# Mutating a minibinder against a MurR/RpiR family transcriptional regulator

The binder covers a largely helical surface of a MurR/RpiR family transcriptional regulator from the Streptomyces violaceusniger group, where aromatic and aliphatic side chains lie among charged ones. All structures and outcomes here are computed, not measured.

Target sequence: MAQTAKQVSGDAISRAVDLLHEADAVVFCCMGSSSIAAEEGVMRFTRAGKKCLLYRDQSVQVMLATILTPRDVLIGISDSGKSTAIVDAMRLAGQTGATSIGITSVQDSPLAELSDVPLFTSNVAGEGLYGESVTSKWGRLLLIDILYASYAARHFDDTLQHLKETYEAGIRHSRSPGSPPVES

Starting binder: SKRERLDEFKRMIENGASEEEIVSAFFELNDLFEIFLIELSENGTPEEIRELFKIQFELLDAMREWIQQ

Predicted structure:
């Protein structure tokens, strides 16, 4: 028996998936430990066929936001939602007409207010010793992985095609010719 | 099997395993998903890949529910 349907959203995840699918390019802005989630997103969505951009230099992240178009998506990742460079990039991207997805733990934050689709890591379990949440990194990673799995589920045939093409282009090429087949 | 490992993870949550144990198990399973996805991208059928994503989605959903407790 199927569990009782939770027909209550999904909605933010579903909207984010639609934006990602329509996007010509997906650009990430982040800092510090949030770069781990951004790098996961780059890997996952590149394998799904999206052009992903992530620059380490925050000045370049902000500069890039000024040249986005309405056909691009900016993903801003800031736990506090107040990181100046990330907030600035989100504001500038809005001025170009690009759409934005924000990932933050703080609902009443500049990042959330500027985002077309805010996604919240709030209520991720536990704080670490001395005030830093041990699970906040994992909450960001979890959201990226949920977006990816939801994207793949909705756009499976596209995702399948790109998984095979990117494997042939980048992963198969890096495997040594003498490597034995992996048994499962 | 992949599904058996997912079932074990769900039982860990039901049995009240510690946060450290659940997070560790989640990342171990998430790493296995990547390994299997690479293998199936080479020579997997569409059906095998669809099942892998279904298992991954169930893992992520179980983790999300645990976090939101």
């Amino acid at each position: 028996m199927a569990q009782t349907a939770k027909q209550v959203s999904g909605d933010a995840i579903s909207r984010a998936v639609d934006l990602l699918h329509e996007a010509d390019a997906v650009v990430f802005c982040c800092m510090g430990s949030s770069s781990i989630a951004a790098e996961e997103g780059v890997m996952r969505f590149t394998r799904a066929g999206k052009k992903c951009l992530l620059y380490r230099d925050q000045s370049v992240q902000v500069m890039l936001a000024t040249i986005l178009t309405p056909r691009d998506v900016l993903i801003g990742i800031s736990d506090s939602g107040k990181s100046t460079a990330i907030v600035d990039a989100m504001r500038l991207a809005g001025q170009t007409g690009a759409t934005s997805i924000g990932i933050t733990s703080v609902q009443d934050s500049p990042l959330a207010e500027l985002s077309d689709v805010p996604l919240f890591t709030s209520n991720v379990a536990g704080e670490g010793l001395y005030g830093e949440s041990v699970t906040s990194k994992w909450g960001r990673l979890l959201l990226i992985d949920i977006l990816y799995a939801s994207y793949a589920a909705r756009h499976f045939d596209d995702t399948l095609q790109h998984l095979k093409e990117t494997y042939e282009a980048g992963i198969r090429h890096s495997r040594s010719p003498g490597s034995p087949p992996v048994e499962s | 099997s992949k599904r058996e490992r997912l079932d074990e993870f769900k039982r860990m949550i039901e049995n009240g395993a510690s946060e450290e144990e659940i997070v560790s198990a989640f990342f171990e399973l998430n790493d296995l998903f990547e390994i299997f996805l690479i293998e199936l991208s080479e020579n997997g059928t569409p059906e095998e890949i669809r099942e892998l994503f279904k298992i991954q989605f169930e893992l992520l959903d179980a983790m999300r529910e645990w976090i939101q407790q």

The 69-residue binder lays helices 2 and 3 across this surface, which includes target Arg44, Trp138, Leu142, Tyr148 and Phe156. Each candidate is made from, and compared with, the parent sequence, meaning the best design so far. Mutations always refer to the binder.

## Glu34Arg + Glu42Phe + Arg50Lys

Binder Glu34 forms a salt bridge with target Arg44, Glu42 hydrogen-bonds to target Tyr167, and Arg50 rests against target Phe156. Predicted binding is greatly weakened relative to the parent sequence. No reliable binding arrangement emerges. Placing arginine opposite arginine is a plausible cause, though the three mutations cannot be separated.

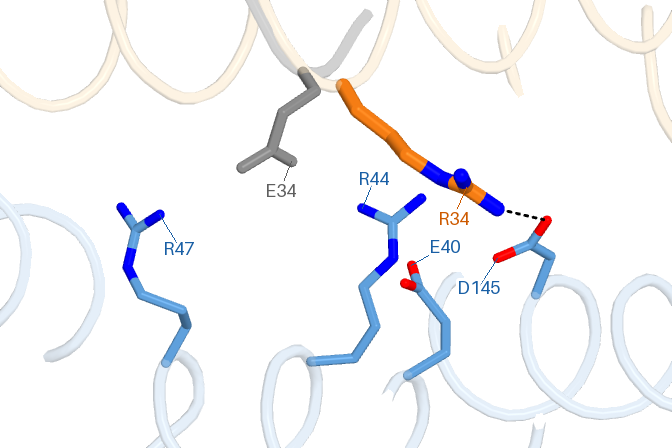
Glu34Arg near target Glu40, Arg44, Arg47 and Asp145, with the old side chain gray, the new one orange and target residues blue. Dashes in these pictures mark polar contacts in a single prediction; a bond that most other predictions lack is treated as absent in the text.

## Phe53Leu + Phe57Ile + Met63Phe

On helix 3, Phe53 touches target Tyr148, Ala152 and Leu163, Phe57 touches target Ala149, and Met63 touches target Leu142. After these mutations, the binder is expected to hold the target more loosely. Leu53 meets target Ala152 and Phe156, while the other two positions keep their partners. Replacing two rings with smaller side chains may leave the interface less well filled.

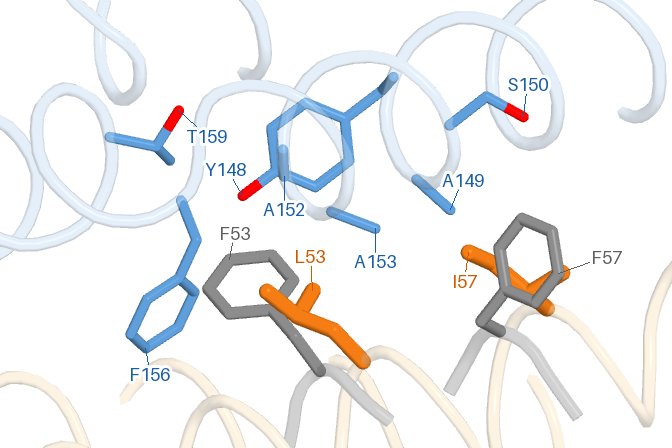
Phe53Leu and Phe57Ile near target Tyr148, Ala149, Ala152 and Phe156.

## Gln56Arg

Gln56, on helix 3, has no persistent contact with the target. The variant is predicted to be far better able to bind, and it becomes the parent sequence.

Arg56 only grazes target Tyr148 and Ala149, but the binder settles differently. Its Glu19 gains a hydrogen bond to target Trp138 and its Phe26 reaches target Leu141, while some other packing is lost. The gain may come from this repositioning, since the arginine's own contacts explain little.

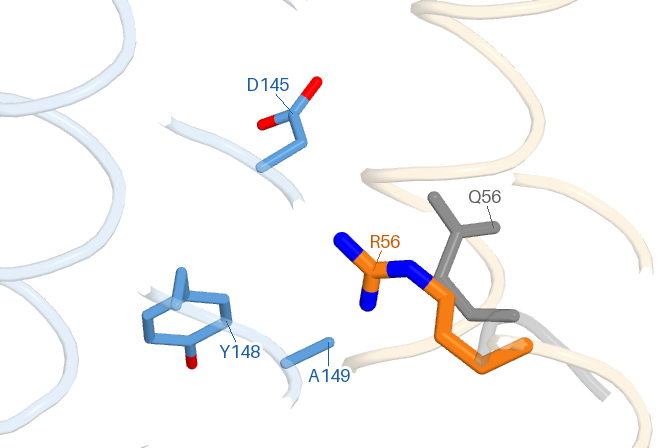
Gln56Arg beside target Asp145, Tyr148 and Ala149.

## Phe27Arg + Ile35Leu + Gln68Asn

Binder Phe27 lies against target Glu40 and Leu141, Ile35 against target Tyr167, and Gln68 against target Ala125 and Gly126. In predicted binding, this candidate is on par with the parent sequence, which stays. Arg27 makes only glancing contacts, Leu35 keeps the tyrosine, and Asn68 hydrogen-bonds to the backbone of target Val124 and Gly126. Small losses and gains may cancel.

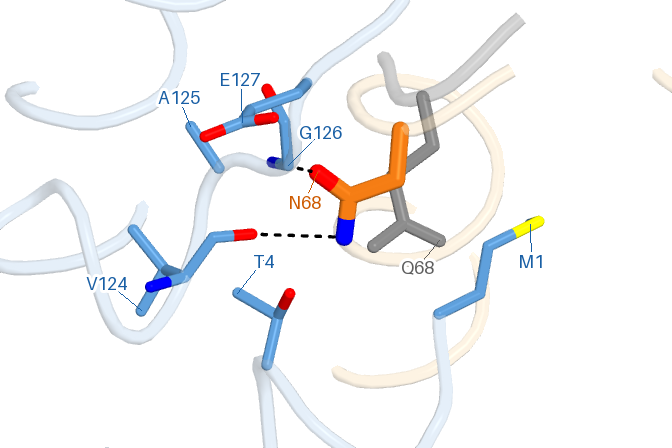
Gln68Asn near target Met1, Val124, Ala125 and Gly126.

## Glu19Ile + Ile38Thr + Leu60Tyr

Binder Glu19 hydrogen-bonds to target Trp138, Ile38 touches target Leu163 and Tyr167, and Leu60 sits among target Leu142, Asp145 and Ile146. Computed binding is much weaker with these mutations. Ile19 cannot make the hydrogen bond, Thr38 loses the leucine, and Tyr60 extends to target Ala149. The binder shifts, breaking the salt bridge from its Asp31 to target Arg44. Crowding by the tyrosine is one possible cause.

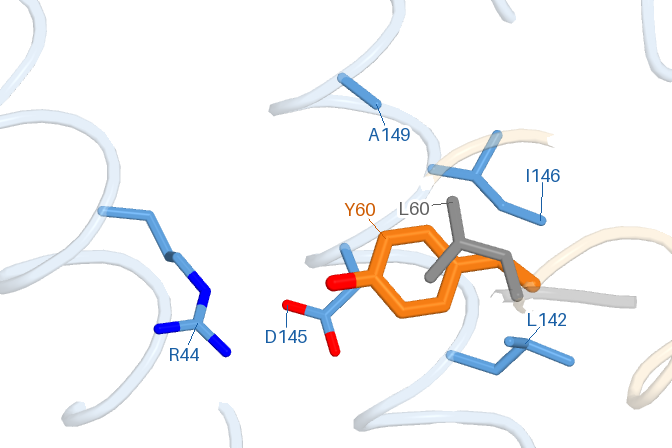
Leu60Tyr among target Leu142, Asp145, Ile146 and Ala149.

## Ile35Leu

Ile35, on helix 2, leans on target Tyr167. With this mutation alone, the modelled binder holds on about as tightly as the parent sequence, which is retained. Leucine makes the same contact, suggesting that either branching pattern suits this spot.

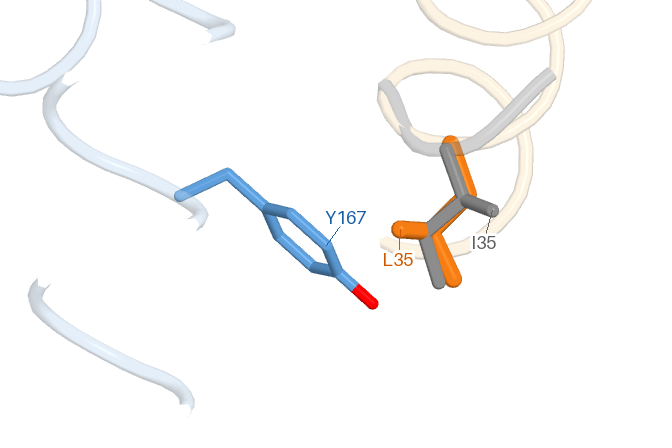
Ile35Leu beside target Tyr167.

## Leu37Tyr + Ser41Met + Gln68Val

Binder Leu37 touches target Phe156, Ser41 touches target Leu160 and hydrogen-bonds to target Lys164, and Gln68 meets target Ala125 and Gly126. This variant is predicted to be far less able to bind. Tyr37 and Met41 both meet target Leu163, and Val68 moves to target Lys6. The binder shifts, and its Glu19 and Val23 lose target Trp138. Added bulk at one end of helix 2 may dislodge the other.

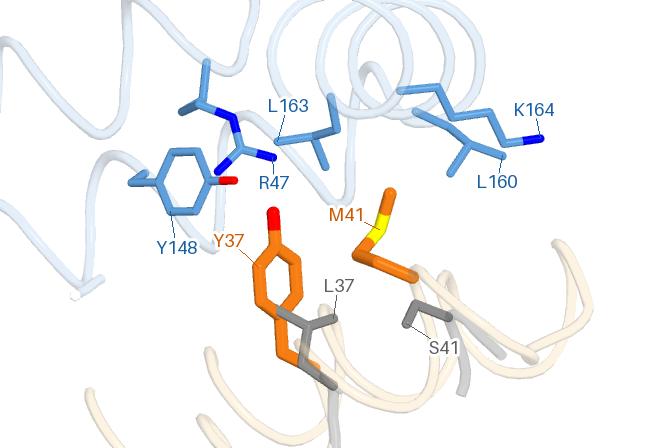
Leu37Tyr and Ser41Met near target Leu160, Leu163 and Lys164, with the old binder laid onto the new pose.

## Leu37Met

Leu37 has one target partner, Phe156. Methionine here presumably leaves the binder level with the parent sequence in predicted binding, and it is not kept. Met37 adds contacts with target Ala152 and Leu163. Its flexible chain seems to fit, but touching more residues brings no clear gain.

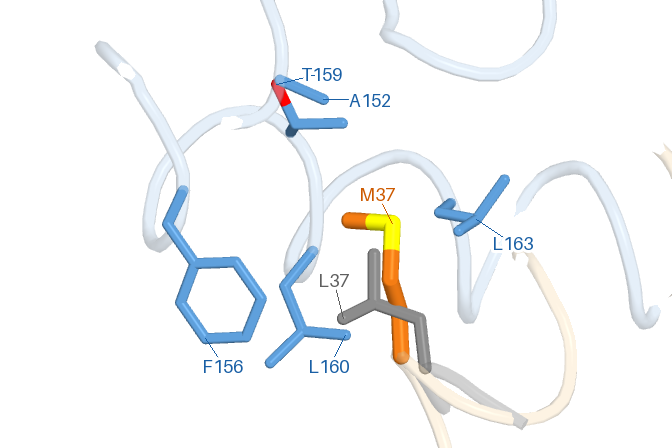
Leu37Met among target Ala152, Phe156 and Leu163.

## Gln68Leu

Gln68, near the binder's C-terminus, rests on target Ala125 and Gly126. Predicted binding is essentially unchanged, and the parent sequence stands. Leu68 only brushes target Val124, so the glutamine's contacts probably contribute little.

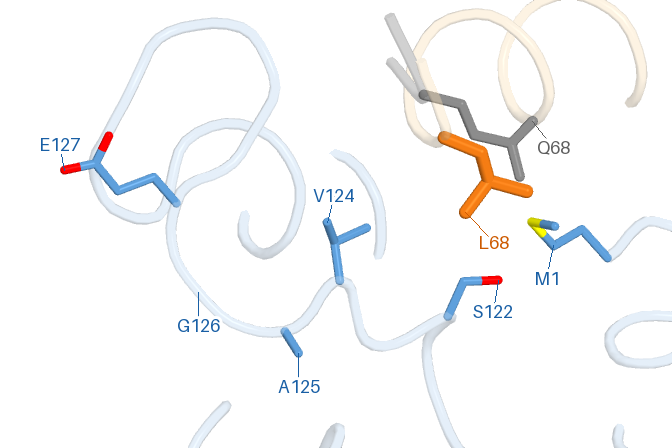
Gln68Leu near target Val124, Ala125 and Gly126.

## Val23Asn + Phe53Glu + Arg64Ser

Binder Val23 touches target Trp138, Phe53 covers target Ala152, Ala153 and Phe156, and Arg64 lies against target Val124 and Leu142. After these mutations, the binder is expected to hold on far more loosely. Asn23 stays by the tryptophan, Glu53 loses both alanines, and Ser64 hydrogen-bonds to the backbone of target Val124. A carboxylate on a nonpolar patch is likely costly, because it sheds water without gaining a charged partner.

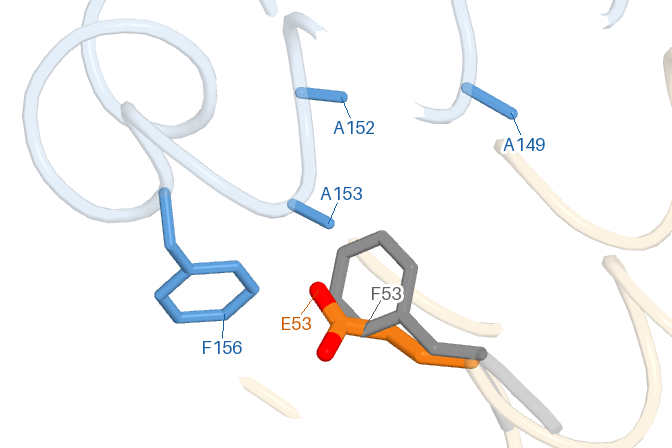
Phe53Glu opposite target Ala152, Ala153 and Phe156.

## Lys2Tyr + Asn30Gly + Met63Phe

Lys2, on helix 1, has no lasting target contact, Asn30 hydrogen-bonds to target Asp145, and Met63 touches target Leu142. The variant is predicted to be better able to bind, and all three mutations enter the parent sequence.

Tyr2 also lacks a steady partner, Gly30 just brushes target Arg44, and Phe63 spans target Trp138 and Leu142. Binder Glu34 gains packing against target Arg44. Aromatic packing or the room left by glycine could help, but neither is isolated. Met63Phe also appeared in an earlier, less favorable combination, where it did not reach the tryptophan.

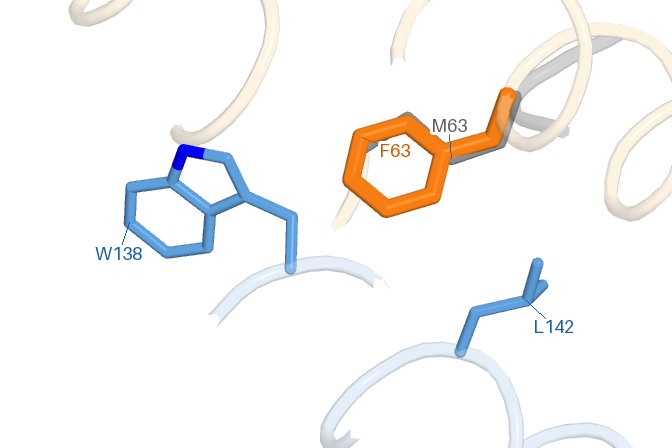
Met63Phe beside target Trp138 and Leu142.

## Phe33Lys

Phe33, on helix 2, lies against target Tyr148. Lysine makes the binder far inferior to the parent sequence in predicted binding. Lys33 hardly reaches the tyrosine, the binder shifts, and its Ile38 loses target Leu163. A new salt bridge from binder Arg56 to target Asp145 does not compensate. The ring probably helps seat the helix in a way that a flexible, charged chain cannot.

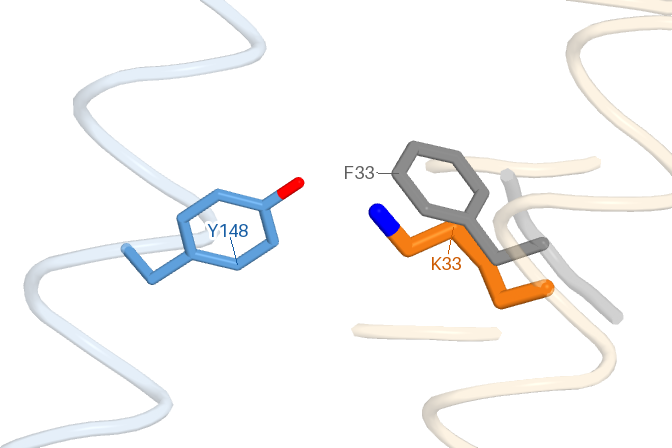
Phe33Lys beside target Tyr148.

## Asp61Val + Arg64Ile + Ile67Leu

Binder Asp61 has no steady partner, Arg64 touches target Leu142, and Ile67 touches target Trp138 and Leu142. Computed binding falls sharply with these mutations. Val61 and Ile64 find new contacts, including target Thr4, while Leu67 moves to target Val134. The binder shifts, and its Glu19 loses target Trp138. The added nonpolar surface may draw helix 3 into a less favorable position.

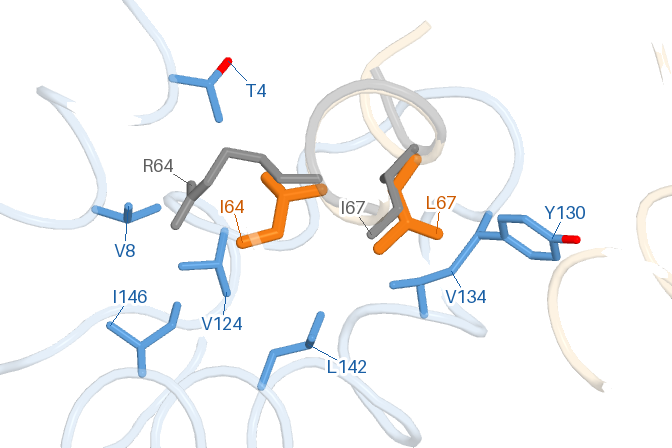
Ile67Leu and Arg64Ile near target Thr4, Val124, Val134 and Leu142, with the old binder laid onto the new pose.

## Val23Leu

Val23, on helix 2, sits against target Trp138. With leucine, the binder is modelled to hold on about as tightly as before, so valine stays. Leu23 touches the same ring, which apparently has room for either side chain.

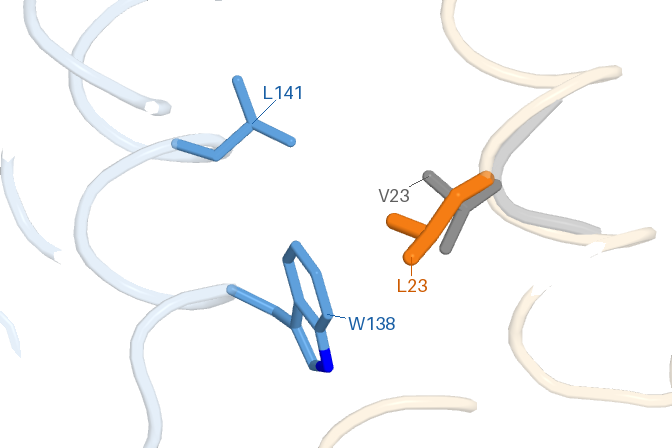
Val23Leu near target Trp138 and Leu141.

## Glu19Val + Phe53Leu + Phe63Thr

Binder Glu19 hydrogen-bonds to target Trp138, Phe53 covers target Ala152, Ala153 and Phe156, and Phe63 spans target Trp138 and Leu142. This variant is predicted to be less able to bind. Val19 loses the hydrogen bond, Leu53 keeps only target Ala153, and Thr63 keeps only target Leu142. Each mutation removes an interaction, so the cost may be shared.

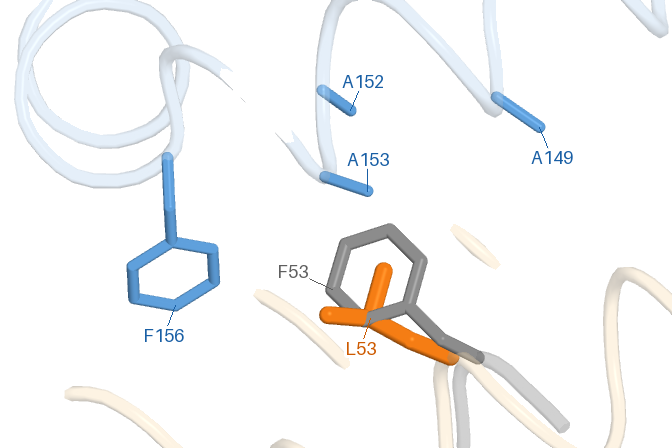
Phe53Leu opposite target Ala152, Ala153 and Phe156.

## Arg64Glu

Arg64, late in helix 3, rests on target Leu142. In predicted binding, the charge reversal is on par with the parent sequence, and it is not carried forward. Glu64 keeps the leucine contact and hydrogen-bonds to target Ser122. The side chain's hydrocarbon stem may matter more here than its charge.

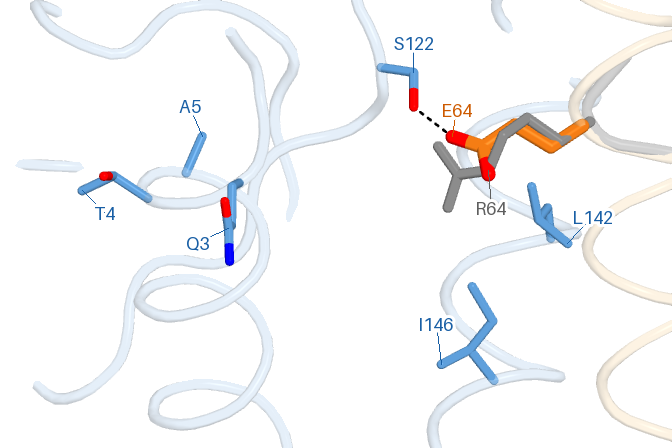
Arg64Glu near target Ser122, Leu142 and Ile146.

## Glu34Lys

Binder Glu34 now forms salt bridges with target Arg44 and Arg47, hydrogen-bonds to target Tyr148, and touches target Leu163. Predicted binding is greatly weakened by lysine. Lys34 keeps only the leucine contact and brings a positive charge close to target Arg47. Attraction has probably become repulsion, which also fits the earlier candidate carrying Glu34Arg.

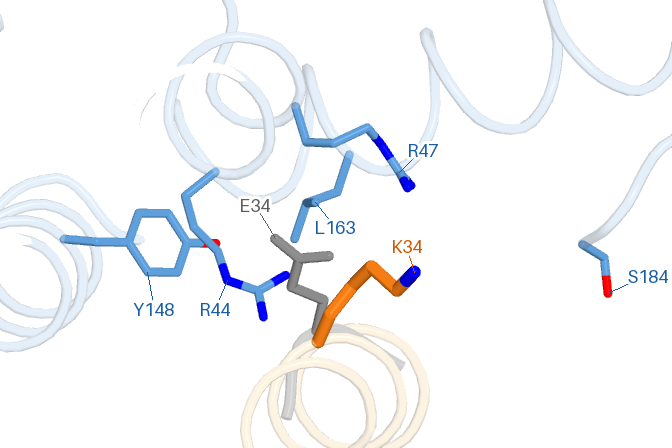
Glu34Lys near target Arg44, Arg47, Tyr148 and Leu163.

## Phe27Leu

Phe27, on helix 2, touches target Glu40 and Leu141. After the mutation, the binder is expected to hold on about as tightly as the parent sequence, which remains. Leu27 keeps target Leu141, and its backbone hydrogen-bonds to target Arg44. As the earlier arginine also suggests, a ring seems unnecessary here.

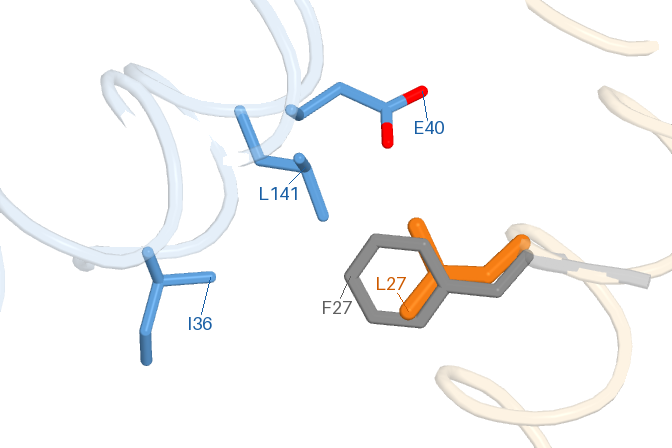
Phe27Leu near target Ile36, Glu40 and Leu141.

## The final design

The best design carries Lys2Tyr + Asn30Gly + Gln56Arg + Met63Phe. It is predicted to bind far better than the starting binder, and its interface is modelled with confidence.

Final binder: SYRERLDEFKRMIENGASEEEIVSAFFELGDLFEIFLIELSENGTPEEIRELFKIRFELLDAFREWIQQ

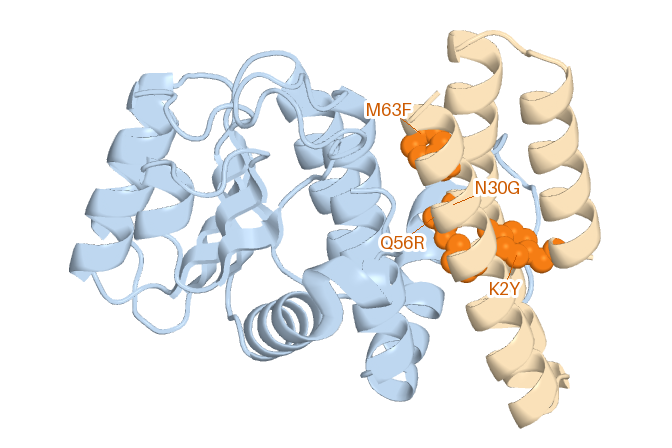
The final complex, with the target pale blue, the binder pale orange and the side chains that differ from the start as orange spheres.

## What the predictions favor

The predictions favor acidic side chains opposite target Arg44 and Arg47, supplied by binder Asp31 and Glu34, and an aromatic ring at binder position 33 against target Tyr148. Arginine at binder position 56 gives the clearest single gain, although it has no steady contact in the final model.

Evidence from combined mutations is less certain. It favors binder Phe53 over target Ala152, Ala153 and Phe156, and nonpolar Leu60, Phe63 and Ile67 around target Leu142. At target Trp138, it favors both packing and the hydrogen bond from binder Glu19. Binder positions 23, 35 and 37 accept similar nonpolar side chains, while 27, 64 and 68 tolerate some larger changes in chemistry.

The clearest things to avoid are a positive charge at binder position 34 and lysine at 33. A smaller or charged residue at 53, tyrosine at 37 or 60, and a more nonpolar end to helix 3 are also suspect, though each appears only alongside other mutations.